A binder for this site on a putative pre-16S rRNA nuclease from Pseudomonadota has to match a chemically mixed surface. Nonpolar side chains lie beside charged groups and exposed backbone, and covering the former risks stripping water from the latter without supplying a new partner.

Target sequence: MPEIQASHATGRHGAGQPTIGVVMGFDFGEKLIGVAIGNTLTASARALQSVRAERREAKFEAIARLIAQWEPVQLVVGLPLSREGEEQLRSTQARRFANQLHGRFKLPVALVDERYTSRAAEDAGAADVDAESARLILEQYLHTHH

Starting design, a helical minibinder of 84 residues: PDDEYEKMKAVQEVRKLPIDKGFKFVIEMLKKAVERKNDDLIKDFLKILSKLIKSVSSENRRELYSVVYSLPEEFRELFFELIQ

The two are predicted to dock like this:
């Protein structure tokens, strides 16, 4: 588990120097995975699409095509904790997914605590609810780190 | 869509090139967005350039200001708010 990082480039560059690049966010679900795209310079995110999660190799092939297309430098996965902040089954699944992303694509993966996103409990009118959830997760990451 | 791709292309080039060259690349993208009257891309490129302006040569800063002063007032106001 050591290669999943909370962040962002570190080093001896002045405090707060952000990694410049494209960032891709994920809202993991057993049936659907929401995907969002964003960047560190405008600190903005957009819902991209959902990927079916039920067939393991097909989902990672779809994600691989998105990664090849957008060339992100950082991946982000939402961490769905309980209201009390406790780990639950969905939290374990999200962490496993983040590990799989890191292992397959060799990109840093940050986990975002979904309790602190700006997400209202509603996304009424969103055409792709899962992709919109991924956008909110990615937006929280970008606003915290950039 | 094409606008999102162009925005991400600008970000990728800024990452890959020396800072002054990346900045210049985005100035050229801004000029093209102005020619096409693509307001969303103009705003995006101004945001990108505002993040880099303190890190580039005086020559590149002057070139950007020249472009900015040729823009409608809305975009000039946005840019100067961004670099405050």
């Amino acid at each position: 588990m050591p290669e999943i990082q909370a962040s962002h480039a570190t080093g001896r560059h002045g405090a707060g120097q952000p990694t410049i690049g494209v960032v891709m966010g994920f809202d993991f679900g057993e049936k659907l995975i929401g995907v969002a795209i964003g960047n560190t310079l405008t600190a903005s995110a957009r819902a991209l699409q959902s990927v079916r999660a039920e067939r393991r190799e097909a989902k990672f092939e779809a994600i691989a095509r998105l990664i090849a297309q957008w060339e992100p430098v950082q991946l982000v996965v939402g961490l769905p904790l309980s209201r009390e902040g406790e780990e639950q089954l969905r939290s374990t699944q999200a962490r496993r997914f983040a590990n799989q992303l890191h292992g397959r694509f060799k990109l840093p993966v940050a986990l975002v605590d979904e309790r602190y996103t700006s997400r209202a409990a509603e996304d009424a009118g969103a055409a792709d609810v899962d992709a919109e959830s991924a956008r909110l997760i990615l937006e929280q990451y970008l606003h915290t780190h950039h | 869509p094409d606008d999102e791709y162009e925005k991400m292309k600008a970000v990728q080039e800024v990452r890959k090139l020396p800072i002054d060259k990346g900045f210049k690349f985005v100035i050229e993208m801004l000029k093209k967005a102005v020619e096409r009257k693509n307001d969303d891309l103009i705003k995006d490129f101004l945001k990108i350039l505002s993040k880099l302006i303190k890190s580039v040569s005086s020559e590149n800063r002057r070139e950007l200001y020249s472009v900015v002063y040729s823009l409608p007032e809305e975009f000039r106001e946005l840019f100067f708010e961004l670099i405050q």

All structures and outcomes here come from comparing computed models, not from measurement. Binder helix 1 lies across the target's V22, I37 and W70, with the target's R46 toward one end and E71 toward the other. Helix 3 meets the target loop carrying L41 and T42. Each mutant is made from the working design, the best so far, and compared with it.

The first mutant swaps K to F at position 16 in helix 1, where lysine forms a salt bridge with target E71. The predicted consequence is greatly weakened binding. The model cannot place the binder reliably, plausibly because phenylalanine offers the carboxylate no countercharge.

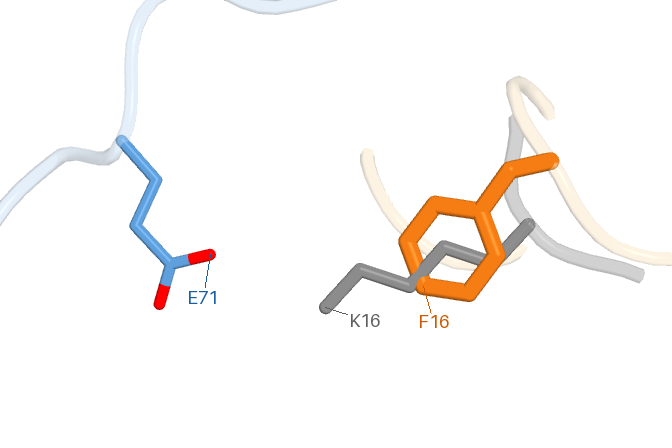
K to F at position 16 is laid onto the earlier design's pose, with the old side chain gray, the new one orange and target E71 blue. Here and below, any dashes link polar atoms that lie close in one sampled model; the description keeps to bonds found in a majority of the models.

Near the start of helix 1, E4 rests against target R46 and W70 and pairs with the arginine's charge. For the binder carrying E to R at position 4, modelled association is strongly disfavored relative to the working design. No dependable arrangement emerges, and repulsion between the new arginine and target R46 is a likely cause.

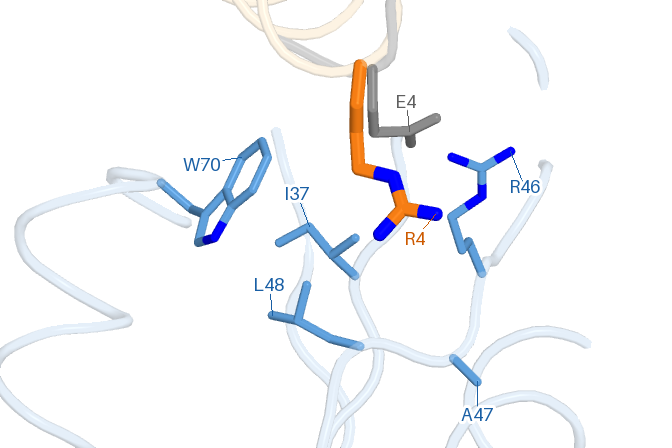
E to R at position 4 is laid onto the earlier design's pose, near target I37, R46 and W70.

Swapping Q to F at position 12 replaces a helix 1 residue that touches target V22 and hydrogen bonds to the backbone of W70. Predicted binding is weaker than that of the working design. The ring lies against target E71 instead, and binder K47 leaves target T42. The loss probably reflects the hydrogen bond that phenylalanine cannot make.

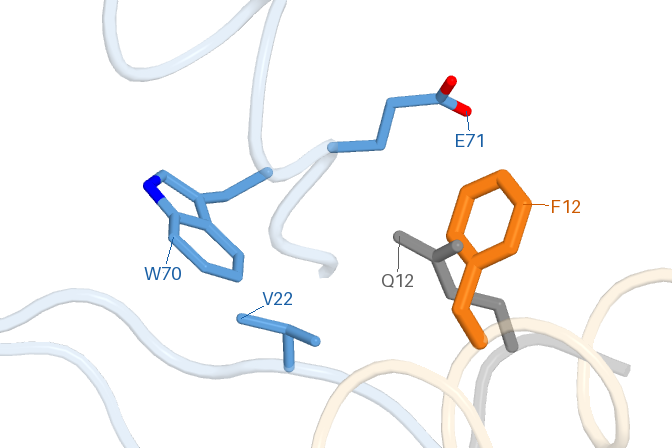
Q to F at position 12 is shown with target V22, W70 and E71.

In helix 3, I48 sits against target L41 and T42. The computed consequence of I to L at position 48 is much weaker binding, with no trustworthy placement of the binder. The two residues differ only in branching, so shape may matter here, though the contacts do not explain so large an effect.

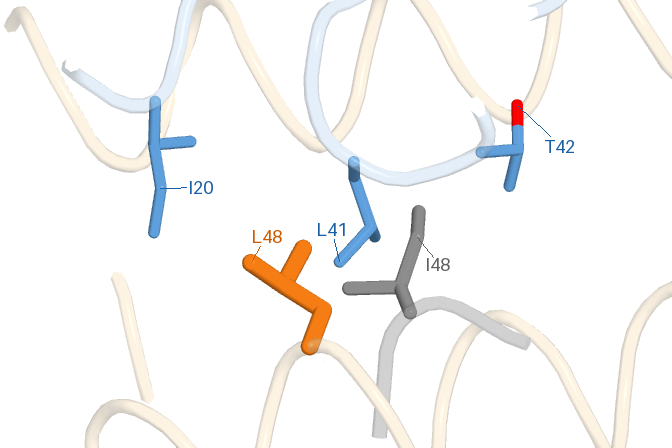
I to L at position 48 is shown with target I20, L41 and T42.

Binder K51, a turn along, also leans on target L41. With K to R at position 51, predicted association is on par with the working design, which stays as it is. Arginine hydrogen bonds to the backbone of target T40 and L41, while binder K47 loses target T42, so gain and loss may cancel.

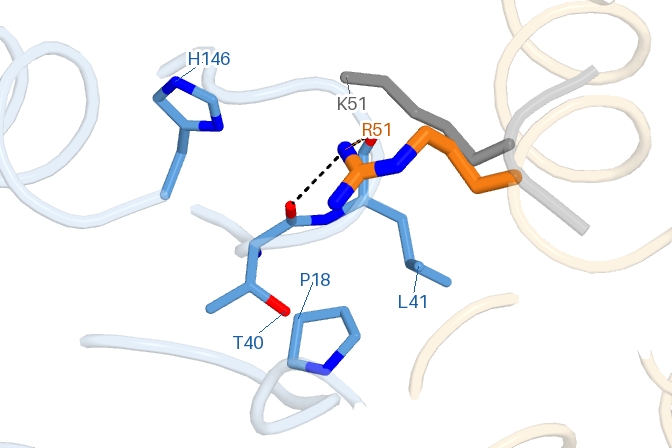
K to R at position 51 is shown with target P18, T40, L41 and H146.

The swap of M to L at position 8 alters a helix 1 residue nestled among target V22, I37, G38, N39 and W70. This mutant is expected to bind more weakly than the working design. Leucine keeps those neighbors except N39, suggesting that the longer, more flexible methionine fits the surface better.

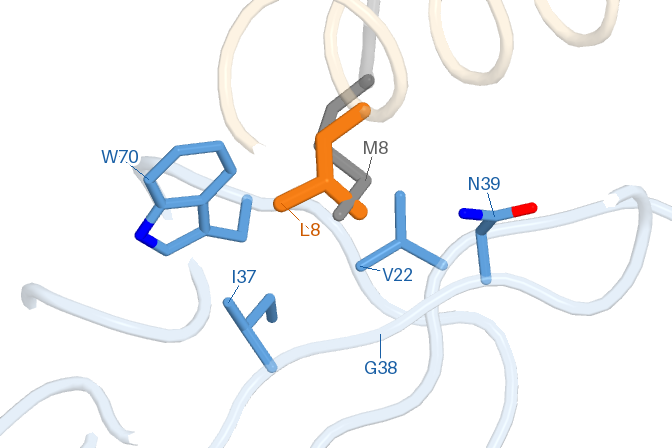
M to L at position 8 is shown with target V22, I37, G38, N39 and W70.

K to F at position 51 puts a ring in place of the lysine beside target L41. The modelled consequence is weakened binding. Phenylalanine touches target I20 and L41, but binder V14 loses both, so the ring seems to displace existing packing.

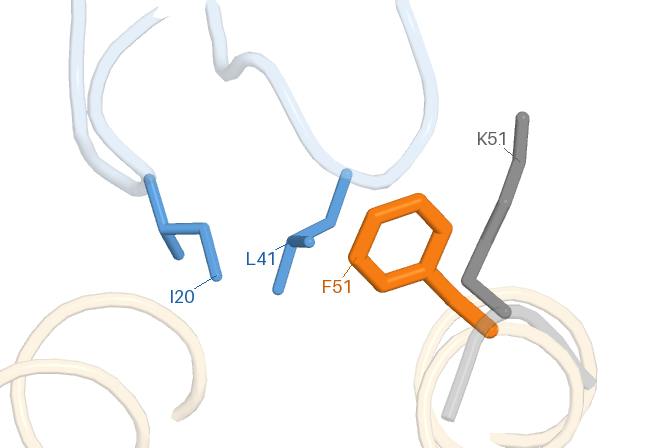
K to F at position 51 is shown with target I20 and L41.

E to I at position 4 removes the glutamate that touches target W70 and forms a salt bridge with R46. For this binder, predicted association is favored over the working design, and the swap is carried forward. Isoleucine touches both residues and adds target I37. Elsewhere, binder K7 comes near the like charge of target R46, and binder K51 slips off target L41. The extra nonpolar packing apparently outweighs these costs and the lost salt bridge.

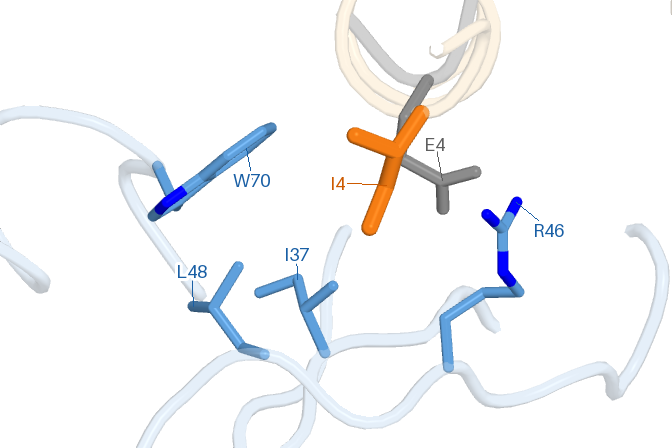
E to I at position 4 is shown with target I37, R46, L48 and W70.

On this new background, K to L at position 16 replaces the lysine paired with target E71. Computed binding is far weaker than that of the working design, and the binder's placement is uncertain. Leucine is smaller than phenylalanine yet also fares badly, which points to lost charge more than bulk.

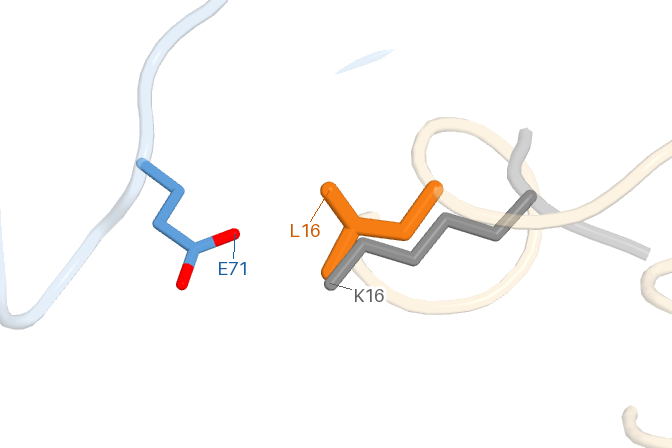
K to L at position 16 is shown with target E71.

Q to N at position 12 shortens the amide side chain that meets target V22 and the W70 backbone. The predicted consequence is strengthened binding, and N12 joins I4 in the working design. Asparagine keeps the hydrogen bond, while binder V11 takes over contact with target V22 and binder K7 gains a hydrogen bond to target S44. Binder D2 loses a salt bridge to target R46, and binder I48 leaves target T42. The shorter side chain may let helix 1 settle more snugly.

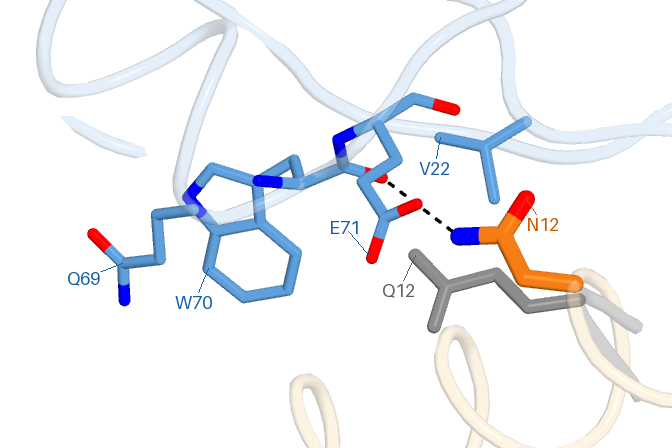
Q to N at position 12 is shown with target V22, Q69, W70 and E71.

K to M at position 16 exchanges the partner of target E71 for a neutral chain of similar shape. Modelled association is heavily disfavored relative to the working design, and no reliable complex appears. Length and flexibility seem unable to stand in for the positive charge.

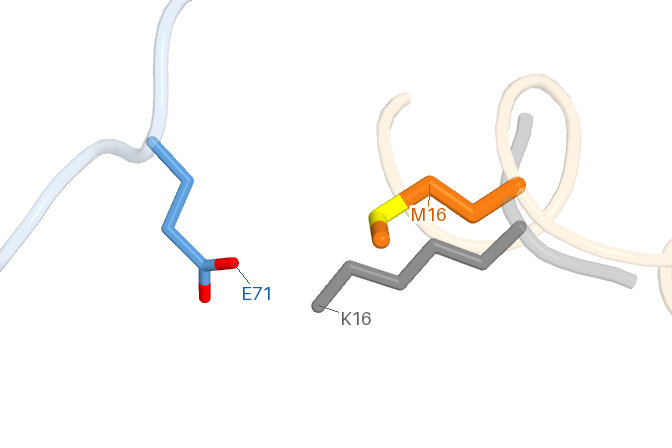
K to M at position 16 is laid onto the earlier design's pose, beside target E71.

L to V at position 52 trims a helix 3 residue that only grazes target L41. Predicted binding matches that of the working design, and the swap is not kept. Valine brushes target I20 and binder K47 regains target T42, changes that appear too marginal to matter.

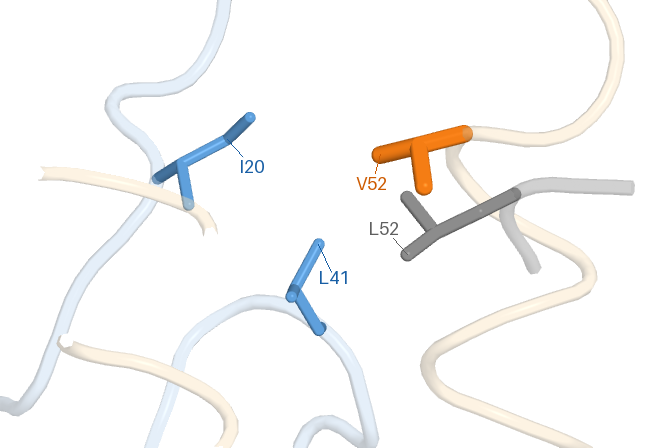
L to V at position 52 is shown with target I20 and L41.

Further along helix 3, S55 has no lasting contact with the target. The expected consequence of S to R at position 55 is preserved binding, and serine stays. Arginine just reaches target Q17 and I20, and probably remains mostly in water.

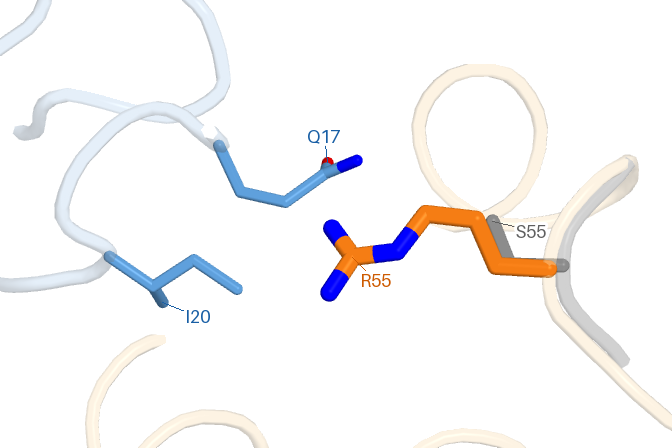
S to R at position 55 is shown with target Q17 and I20.

In helix 1, Y5 lies against target W70. For the binder carrying Y to R at position 5, computed association is level with the working design, so tyrosine is retained. Arginine also rests on the tryptophan, and binder K47 touches target T42. A flat guanidinium group can plausibly cover an indole much as a ring does.

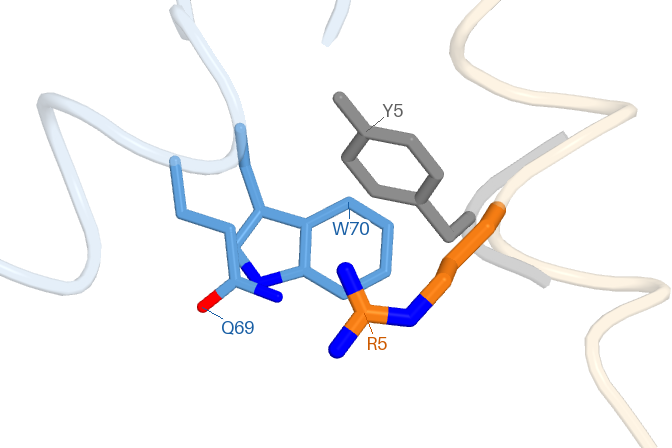
Y to R at position 5 is shown with target Q69 and W70.

K to N at position 51 replaces a lysine that again touches target L41 in the working design. This mutant is predicted to bind about equally well and is not adopted. Asparagine hydrogen bonds to the L41 backbone, and binder K47 meets target T42. The new bond may only repay the cost of shedding water and the lysine's packing.

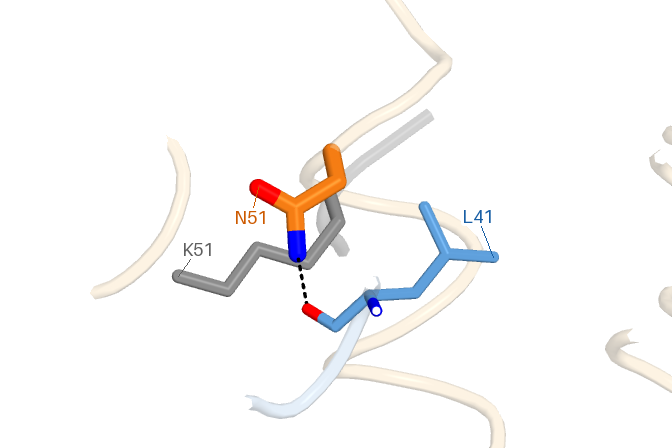
K to N at position 51 is shown with target L41.

K to S at position 43 removes a helix 3 charge that has no steady partner on the target. The modelled consequence is unchanged binding, and the swap is left behind. Serine finds no partner either, which likely explains the indifference.

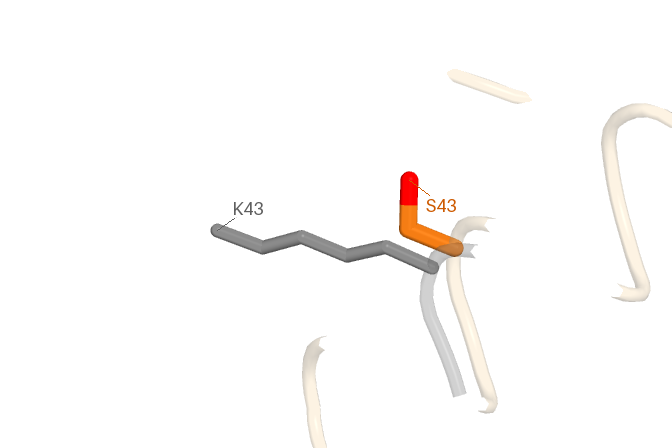
K to S at position 43 is shown with no target residue near enough to draw.

In helix 1, R15 lies against target I20 and V73. With R to K at position 15, predicted association is disfavored relative to the working design. Lysine has the same charge and the same neighbors, so the contacts leave the difference unexplained.

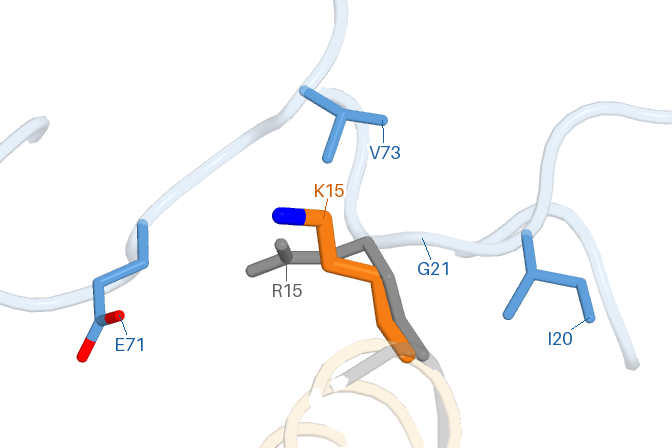
R to K at position 15 is shown with target I20, G21, E71 and V73.

The best design overall combines E to I at position 4 with Q to N at position 12. Its interface is modelled with confidence, and it is predicted to bind far better than the starting design.

Final sequence: PDDIYEKMKAVNEVRKLPIDKGFKFVIEMLKKAVERKNDDLIKDFLKILSKLIKSVSSENRRELYSVVYSLPEEFRELFFELIQ

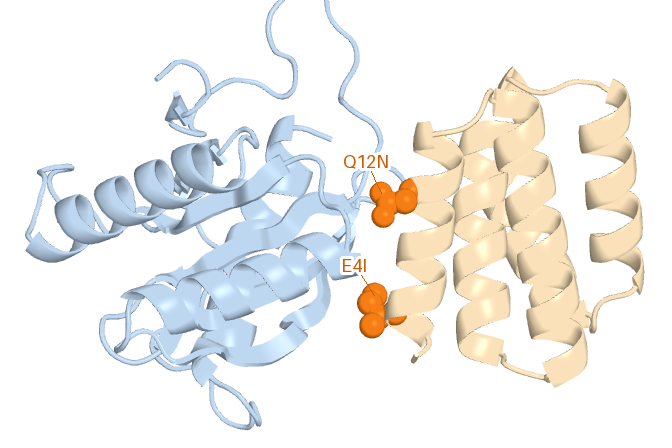
The final complex shows the target in pale blue and the binder in pale orange, with the swapped side chains I4 and N12 as orange spheres.

The predictions favor an interface carried mainly by helix 1. They call for a nonpolar isoleucine at position 4 against target I37, R46 and W70, a flexible methionine at 8, and a short amide at 12 that bonds to the target's W70 backbone. Binder V11 and V14 add nonpolar packing, arginine is preferred to lysine at 15, and position 16 needs its positive charge opposite target E71. In helix 3, position 48 favors isoleucine and 51 accepts lysine, arginine or asparagine. The swaps tried at 5, 43, 52 and 55 make little predicted difference. The models argue against a nonpolar residue at 16, arginine at 4, phenylalanine at 12 or 51, and even a seemingly conservative leucine at 8 or 48.